# An antibody Fv against an HTH domain-containing protein

The binder covered a surface of two parts on an HTH domain-containing protein from Eubacteriales: one face of a helix, and the loops beside it. All structures and binding outcomes described here came from computational prediction, not from laboratory measurement.

Target sequence: MIITEILKHGRENATRADELAAKLETTPRGLRSQIMRARDAGEIILYAPGGYGGYFLPSDDPEIAQKEMSAFYHVQAARCKHGLKAIAPVARKLGIPLGQLDFESEETL

Starting design: VH: QITLKESGPTLVKPTQTLTLTCTVSGFSLASSIIIWIRQPPGKALEWLGVIWPDGSTNYNAAFMSRLTITKDNSKNQVVLTMNNMDPVDTATYYCARHDRRVNFFAYWGQGTLVTVSS VL: DIQMTQSPSSLSASVGDRVTITCKASQDVENVLAWYQQKPGKAPKLLIYDAFLRETGVPDRFSGSGYGTDFTFTISSLQPEDIATYFCQQNEEPPATFGQGTKLEIK

Folding the sequences together gives this model.
């Protein structure tokens, strides 16, 4: 099963993680791996928190889709910023300038 | 047009049971998430509980021993029952619809003030 | 339960002023925060969801920002019709909890 064929459009049609994992006949870890691979391939897969939350594709209405993608971007960008702040003291001890990180390389430090 | 309207008694004596009815129109109650919320005079709103499309409920732990929410889809009615009322329960009571698009309460009733006193 | 602490509790400003209200959550709520307007005798009206997105029909002078625990609501140019109480709400974790409100008056 291809995950983007199961997911619905719009935040109101989000599929819960446990339901999605069941439909894909996979584990919670397996679901996260499939989401990651789909996103790496360029698919836009969004997530809504809360009791009726879950995974969804952007709305068919472009104005609503922009809002949905903006909310997802805001959360993910904040998480990335927090991660960079956390490694700053270690980077200083190692002599690595944070501006020198190469996100497109497969090489790690 | 989406509407919700609360109805019921405005004066209740201590220890009595409050019954409030939320009548909805302009949408299908069978597919909707309905919330009860109250606001004591001059104080913050308090979430009381939710009834889901399938009729299941979740209650705020602070109220769950005396709170029941039911619905009748054919009458477009959601009913709040709260036992053993006390003067501290004096508040404006609202029903609202959760909107999954925004994940918050986009539609509210006008509210009804319920006073609990001797 | 997640406590929502709002500041200030009341505010007096002139038409045309920039107004700022803050909301602090006792735990991380990410962006799952809304701002409501409540006029006297009326039900709350949803203005902002997901910390910064305006609901349909809400004027551009209303905005929100923040992530995690610290959130700000701004009216860029106060209008006479903006007299109301404003409050935040988290919906990250049940029960939904609300700030105590900020009463906004015109000088």

Numbering is sequential along each chain and follows no antibody scheme. Binder residues are marked heavy or light, and all others belong to the target.

At the start, the light chain lay along the target helix from Lys67 to Arg79 and also reached Arg11 and Pro49. The heavy chain met the loops at Glu12 and Tyr52. Each round was built on the reference, the best design up to that point, and compared with it.

## The loop from Pro49 to Tyr52

In round 1, the predicted affinity of the variant with light E92Y and light P94E came out far ahead of the starting reference. Light Glu92 had only grazed Pro49, whereas the tyrosine rested against Gly50 and made a backbone-to-backbone hydrogen bond with Gly51. Light Pro94 had lacked a steady contact, but the glutamate lay against Tyr52 and hydrogen-bonded to it. Glycines leave a loop's backbone open to a flat ring, and a carboxylate suits a tyrosine hydroxyl, so either swap may have helped. Both were carried forward.

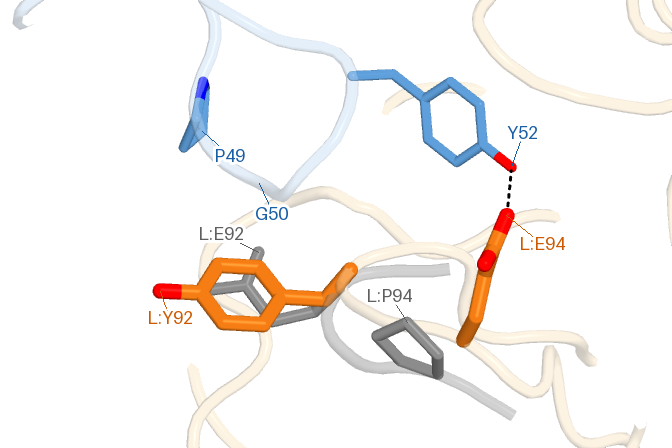
Light E92Y and P94E beside Pro49, Gly50 and Tyr52, with old side chains gray, new ones orange and target residues blue. Here and below, any dashes link polar atoms that lie close in one sampled model; the text counts only contacts that most of the models share.

Round 2 brought heavy I33W and light E30V, and relative to the reference, modelled affinity was raised. Heavy Ile33 had no lasting contact in the reference, while the larger tryptophan reached Tyr52. Light Val30 gave up the glutamate's salt bridge to Arg79, kept Pro49 and added Val75. Better nonpolar packing was a plausible cause at both positions, and the pair entered the reference together.

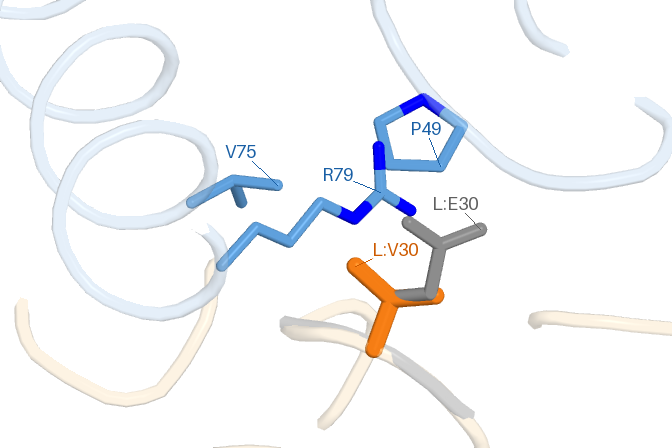
Light E30V with target Pro49, Val75 and Arg79.

## Heavy CDR3 at Arg11 and Glu12

Carrying heavy H98L and heavy R101E, the round 3 design was predicted to be a far weaker binder than the reference. Heavy Leu98 touched Tyr52 as the histidine had. Heavy Arg101 had brushed Arg11 and Glu12, but the glutamate lay against Lys67 in a shifted pose, and heavy Arg100 lost its hold on Glu12 and Ala14. This round alone could not assign the damage to either swap, and the pair was dropped.

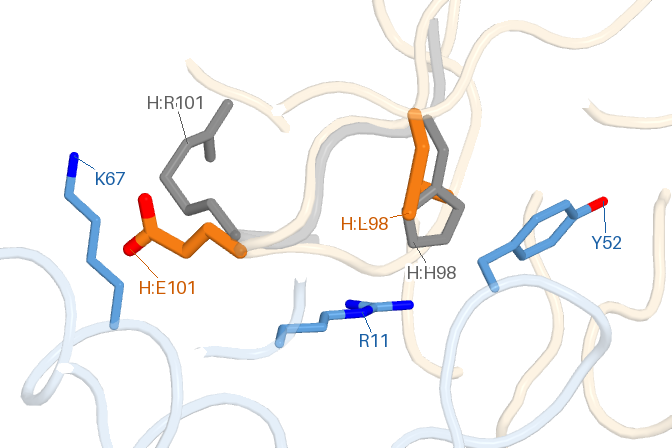
Heavy H98L and R101E with target Arg11, Tyr52 and Lys67, the old binder laid onto the new pose.

Per the model, heavy V102Q in round 4 probably did little to alter affinity. The backbone of heavy Val102 had hydrogen-bonded to Arg11, which the glutamine scarcely reached. Contacts elsewhere also lapsed, including heavy Asn103 with Arg11. The contacts did not explain why these losses cost so little, and valine stayed.

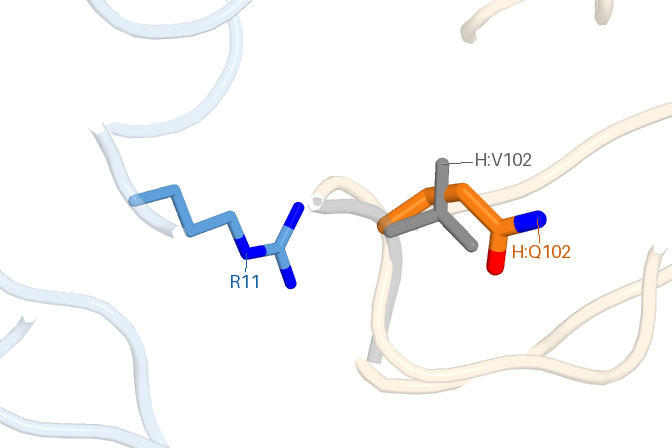
Heavy V102Q beside target Arg11.

In round 5, the computed affinity of the heavy R100Y variant fell far behind the reference. Heavy Arg100 had leaned on Glu12 and hydrogen-bonded to the backbone of Glu12 and Ala14. Tyrosine kept only the packing against Glu12, and heavy His98 came away from Tyr52. A flexible, positive hydrogen-bond donor probably suited this acidic spot and its exposed backbone better than a neutral ring. Arginine was retained.

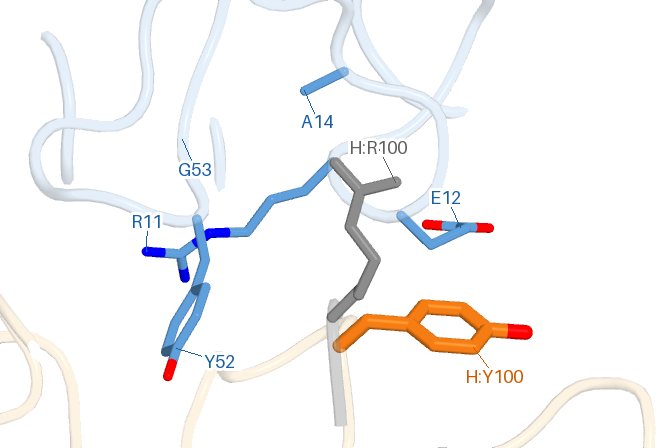
Heavy R100Y among target Arg11, Glu12, Ala14 and Tyr52.

Round 6 made heavy R101E alone, and expected affinity was sharply lowered relative to the reference. The variant could not be placed reliably on the target, so no new contacts could be read. Heavy Arg101 had only skimmed Arg11 and Glu12, which suggested an effect of charge, perhaps repulsion from Glu12, or of loop shape. The swap was rejected, and it could by itself have accounted for round 3.

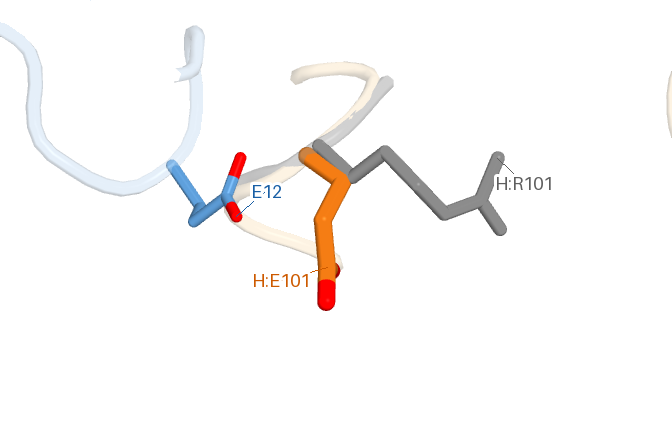
Heavy R101E near target Glu12, the variant laid onto the earlier design's pose.

With heavy N103K and heavy F105I, the round 7 design was predicted to bind much like the reference. Heavy Asn103 had touched Arg11, whereas the lysine met Tyr52, and heavy position 105 had no steady contact with either side chain. Heavy Arg100 lost its bonds to the Glu12 and Ala14 backbone, hinting that its value did not rest on those particular bonds. Neither swap was kept.

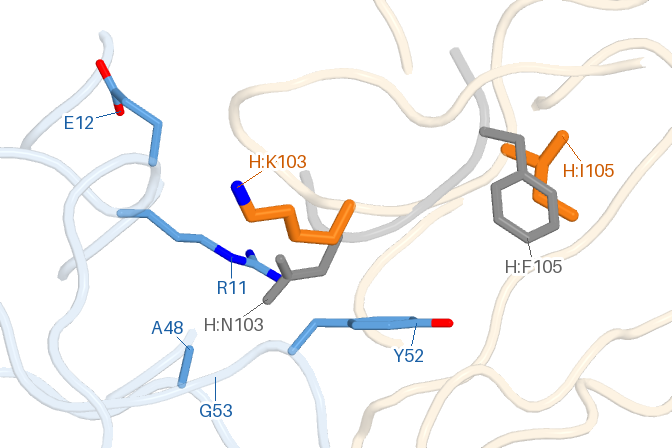
Heavy N103K and F105I with target Arg11, Glu12 and Tyr52.

## The helix face and its neighbouring loops

According to the model, light N31T with light L53W in round 8 probably lowered affinity a great deal. Light Asn31 had rested on Val75, which the threonine hardly reached. Light Leu53 had lain along Lys67, while the tryptophan sat over Ser70 and Ala71. Light Asp50 lost Ala71 and light Val30 lost Val75. The bulky ring may have crowded the helix, or the threonine may have loosened the fit at Val75. Both were discarded.

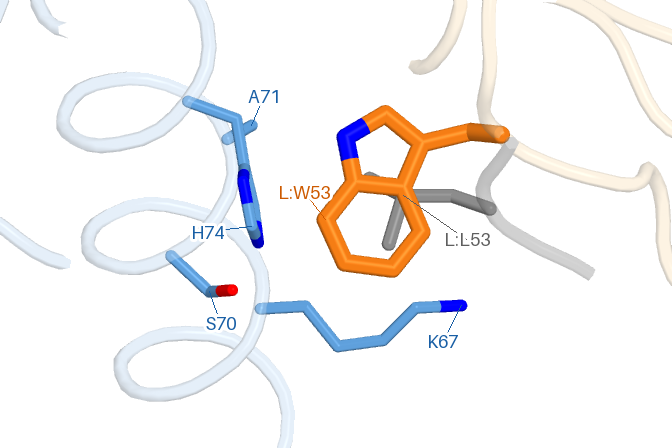
Light L53W with target Lys67, Ser70, Ala71 and His74.

Set against the reference, the predicted affinity of the light V30D variant in round 9 came out behind. Aspartate kept Pro49 and formed a salt bridge with Arg79, as the starting glutamate had, but lost the valine's contact with Val75. Covering that nonpolar patch seemed worth more than an ion pair that must compete with water. Valine remained.

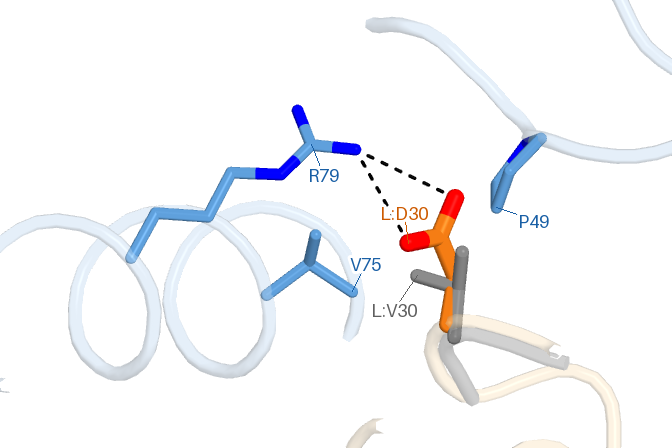
Light V30D with target Pro49, Val75 and Arg79.

Round 10 combined heavy R100Y and heavy N103I, and modelled affinity dropped far below the reference. Heavy Arg100 had engaged Glu12 and Ala14, and heavy Asn103 had touched Arg11, but the variant gave no trustworthy pose for comparison. Because the tyrosine alone had been very costly, the isoleucine's effect could not be judged. The reference stood.

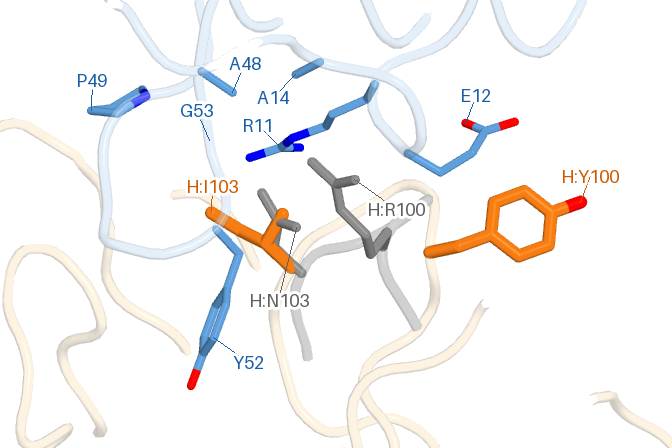
Heavy R100Y and N103I with target Arg11, Glu12, Ala14 and Tyr52.

Carrying light Y92G, the round 11 design was expected to be a weaker binder than the reference. Light Tyr92 had covered Gly50 and bonded to the Gly51 backbone, while glycine made only faint contact with either. Although that hydrogen bond used main-chain atoms, the ring probably helped hold them in place, and a flexible glycine would not. Tyrosine was kept.

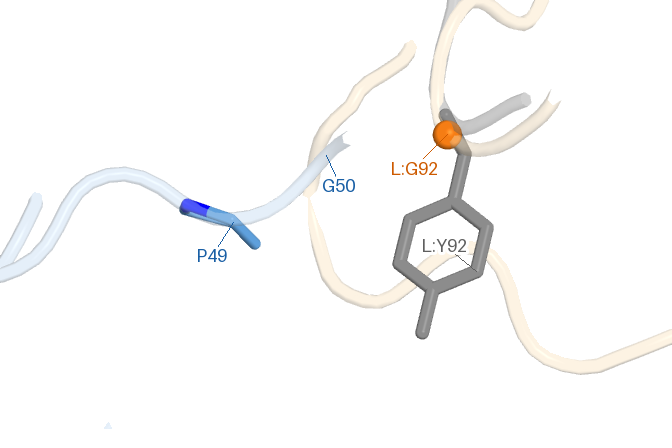
Light Y92G beside target Pro49 and Gly50.

In the model, heavy R101N with light F52T in round 12 probably reduced affinity. Heavy Asn101 settled against Glu12, which the arginine had only brushed. Light Phe52 had spanned Ser70, Ala71 and His74, but the threonine reached only His74. Lost cover of the helix and lost positive charge near Glu12 were both possible causes, and neither swap went forward.

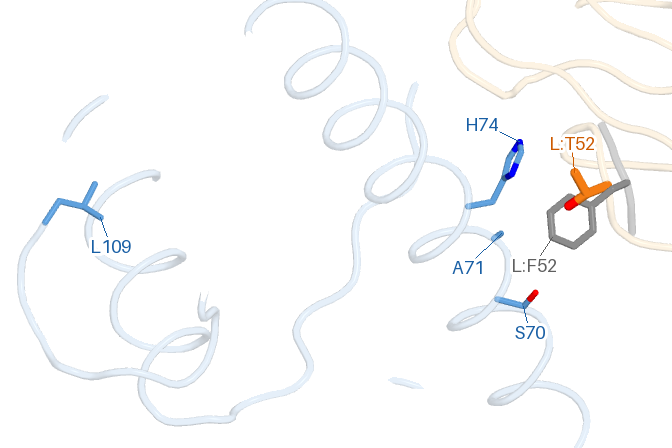
Light F52T with target Ser70, Ala71 and His74.

## Around Tyr52 and Lys67

In round 13, the predicted affinity of the heavy H98L variant came out ahead of the reference. Both histidine and leucine contacted Tyr52, but the neighbouring bonds changed. Heavy Arg100 traded its hydrogen bonds at Glu12 and Ala14 for the Tyr52 backbone, heavy Asn103 left Arg11 to bond there too, and the backbone of heavy Arg101 bonded to Arg11. A nonpolar leucine may have let the loop settle more snugly around Tyr52. The swap joined the reference, its benefit apparently masked in round 3 by heavy R101E.

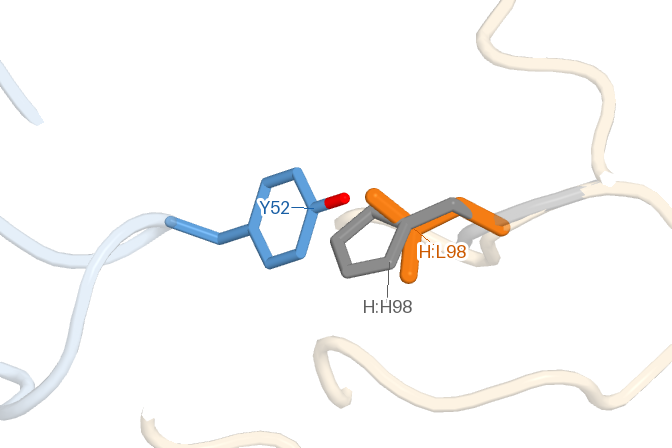
Heavy H98L beside target Tyr52.

Round 14 introduced light L53K, and relative to the new reference, computed affinity was greatly lowered. Lysine kept the leucine's contact with Lys67 and added a hydrogen bond to Ser70, while light Phe52 lost its contact with Ser70. A positive charge beside Lys67 may have outweighed the new bond. Together with round 8, this suggested a place for a modest nonpolar side chain, and leucine stayed.

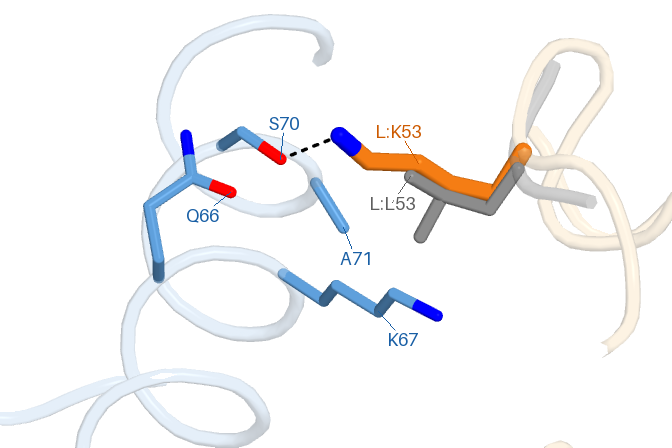
Light L53K with target Gln66, Lys67, Ser70 and Ala71.

Bearing heavy V50K, the round 15 design was predicted to bind more weakly than the reference. Heavy Val50 had been only marginally in touch with Tyr52, and the lysine hydrogen-bonded to it. However, heavy Trp52 and light Glu94 no longer pressed against that tyrosine. The long, charged side chain probably disturbed packing worth more than the bond it added, and it was not adopted.

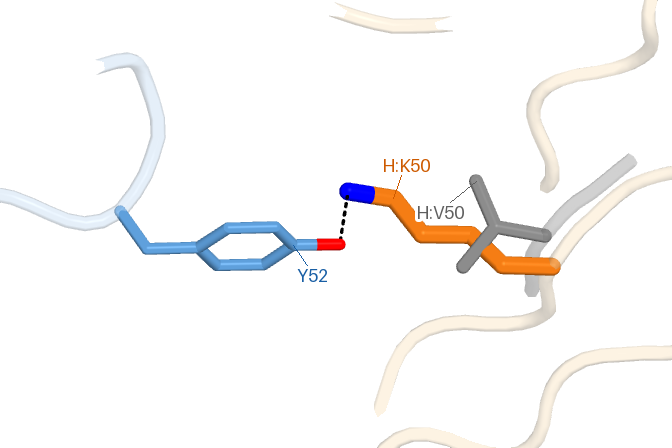
Heavy V50K beside target Tyr52.

## Between Tyr52 and the Arg11 loop

Per the model, heavy W33R with heavy R100Q in round 16 probably lowered affinity. Heavy Trp33 by then only grazed Tyr52, and the arginine replacing it made fuller contact. Heavy Gln100 stayed against Glu12 but lacked the bond to the Tyr52 backbone, and heavy Arg101 lost its backbone bond to Arg11. This fitted a preference for arginine at heavy position 100 without isolating it. Both swaps were set aside.

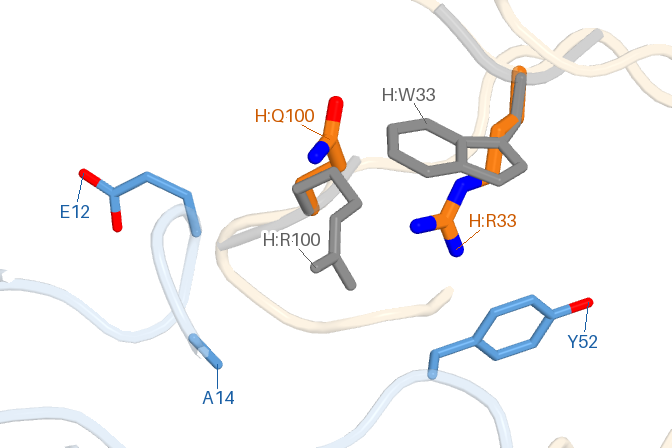
Heavy R100Q and W33R with target Glu12, Ala14 and Tyr52.

In round 17, the expected affinity of the variant with heavy R100V and light Y49F trailed the reference. Valine still touched Glu12, but its side chain could not hydrogen-bond to the Tyr52 backbone, and the bond from heavy Arg101 to Arg11 again disappeared. Light position 49 stayed at the fringe of Arg11 and Lys67 with either ring. The contacts pointed toward the heavy swap, though they could not clear the light one. Neither was retained.

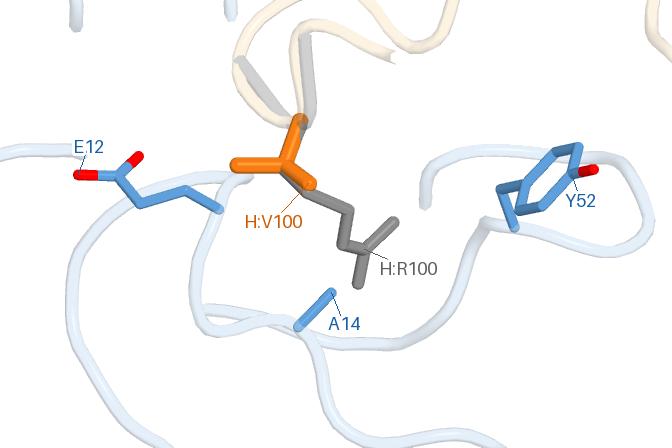
Heavy R100V with target Glu12, Ala14 and Tyr52.

Round 18 paired heavy L98M with heavy V102W, and predicted affinity was lowered relative to the reference. Methionine met Tyr52 as leucine had. Heavy Trp102 exchanged the valine's backbone bond to Arg11 for side-chain contact with Arg11, Lys67 and Glu68, while heavy Arg100 and heavy Asn103 lost their bonds to the Tyr52 backbone. Either swap may have pulled the loop out of register, and the reference was unchanged.

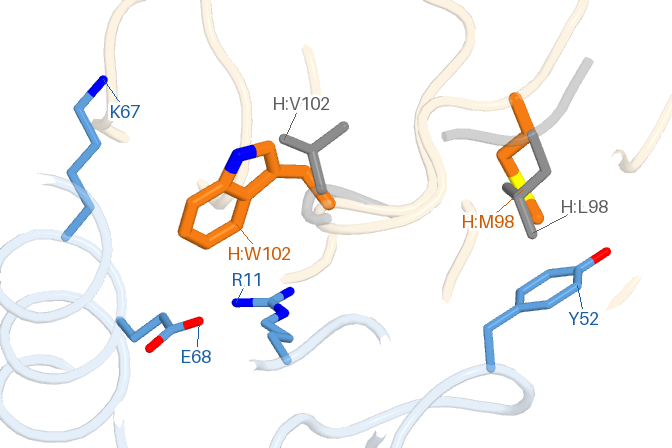
Heavy V102W and L98M with target Arg11, Tyr52, Lys67 and Glu68.

## The whole interface

The best design overall was that of round 13, which carried heavy I33W and H98L with light E30V, E92Y and P94E. It was predicted to bind far better than the start, and its interface was modelled with confidence.

Final design: VH: QITLKESGPTLVKPTQTLTLTCTVSGFSLASSWIIWIRQPPGKALEWLGVIWPDGSTNYNAAFMSRLTITKDNSKNQVVLTMNNMDPVDTATYYCARLDRRVNFFAYWGQGTLVTVSS VL: DIQMTQSPSSLSASVGDRVTITCKASQDVVNVLAWYQQKPGKAPKLLIYDAFLRETGVPDRFSGSGYGTDFTFTISSLQPEDIATYFCQQNYEEPATFGQGTKLEIK

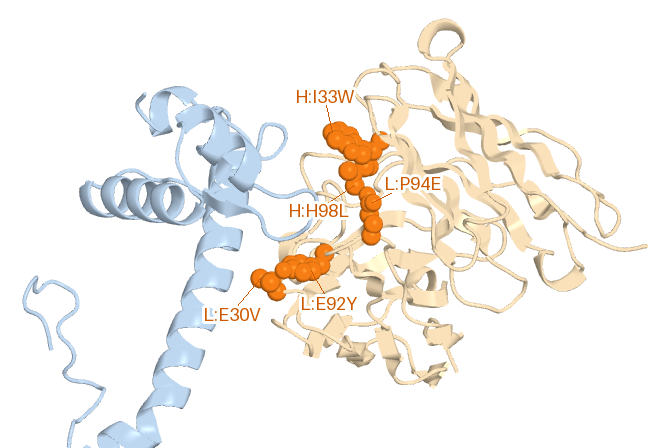
The whole final complex, with the target pale blue, the binder pale orange and side chains that differ from the start as orange spheres.

The predictions favored a binder that enclosed target Tyr52. Heavy Trp52 and heavy Leu98 supplied nonpolar surface, light Asn91 lay alongside, and light Glu94, heavy Arg100 and heavy Asn103 added hydrogen bonds. Single swaps supported leucine over histidine at heavy 98, and tyrosine over glycine at light 92, against Gly50 and Gly51. Heavy Trp33 and light Glu94 were never tested alone. Near Arg11 and Glu12, the preference was for arginine at heavy 100 and 101, while heavy 102 tolerated glutamine as well as valine.

Along the helix, the predictions favored nonpolar side chains: valine at light 30 over Pro49 and Val75, leucine at light 53 against Lys67 and, less certainly, phenylalanine at light 52. Light Asp50 paired with Arg11, and framework light Tyr67 covered Val75 and Ala78, though neither was varied. The predictions argued against replacing heavy Arg100, against an acid at heavy 101 or light 30, and against lysine at light 53 or heavy 50. At the last three positions, they favored keeping the existing packing over adding a salt bridge or hydrogen bond.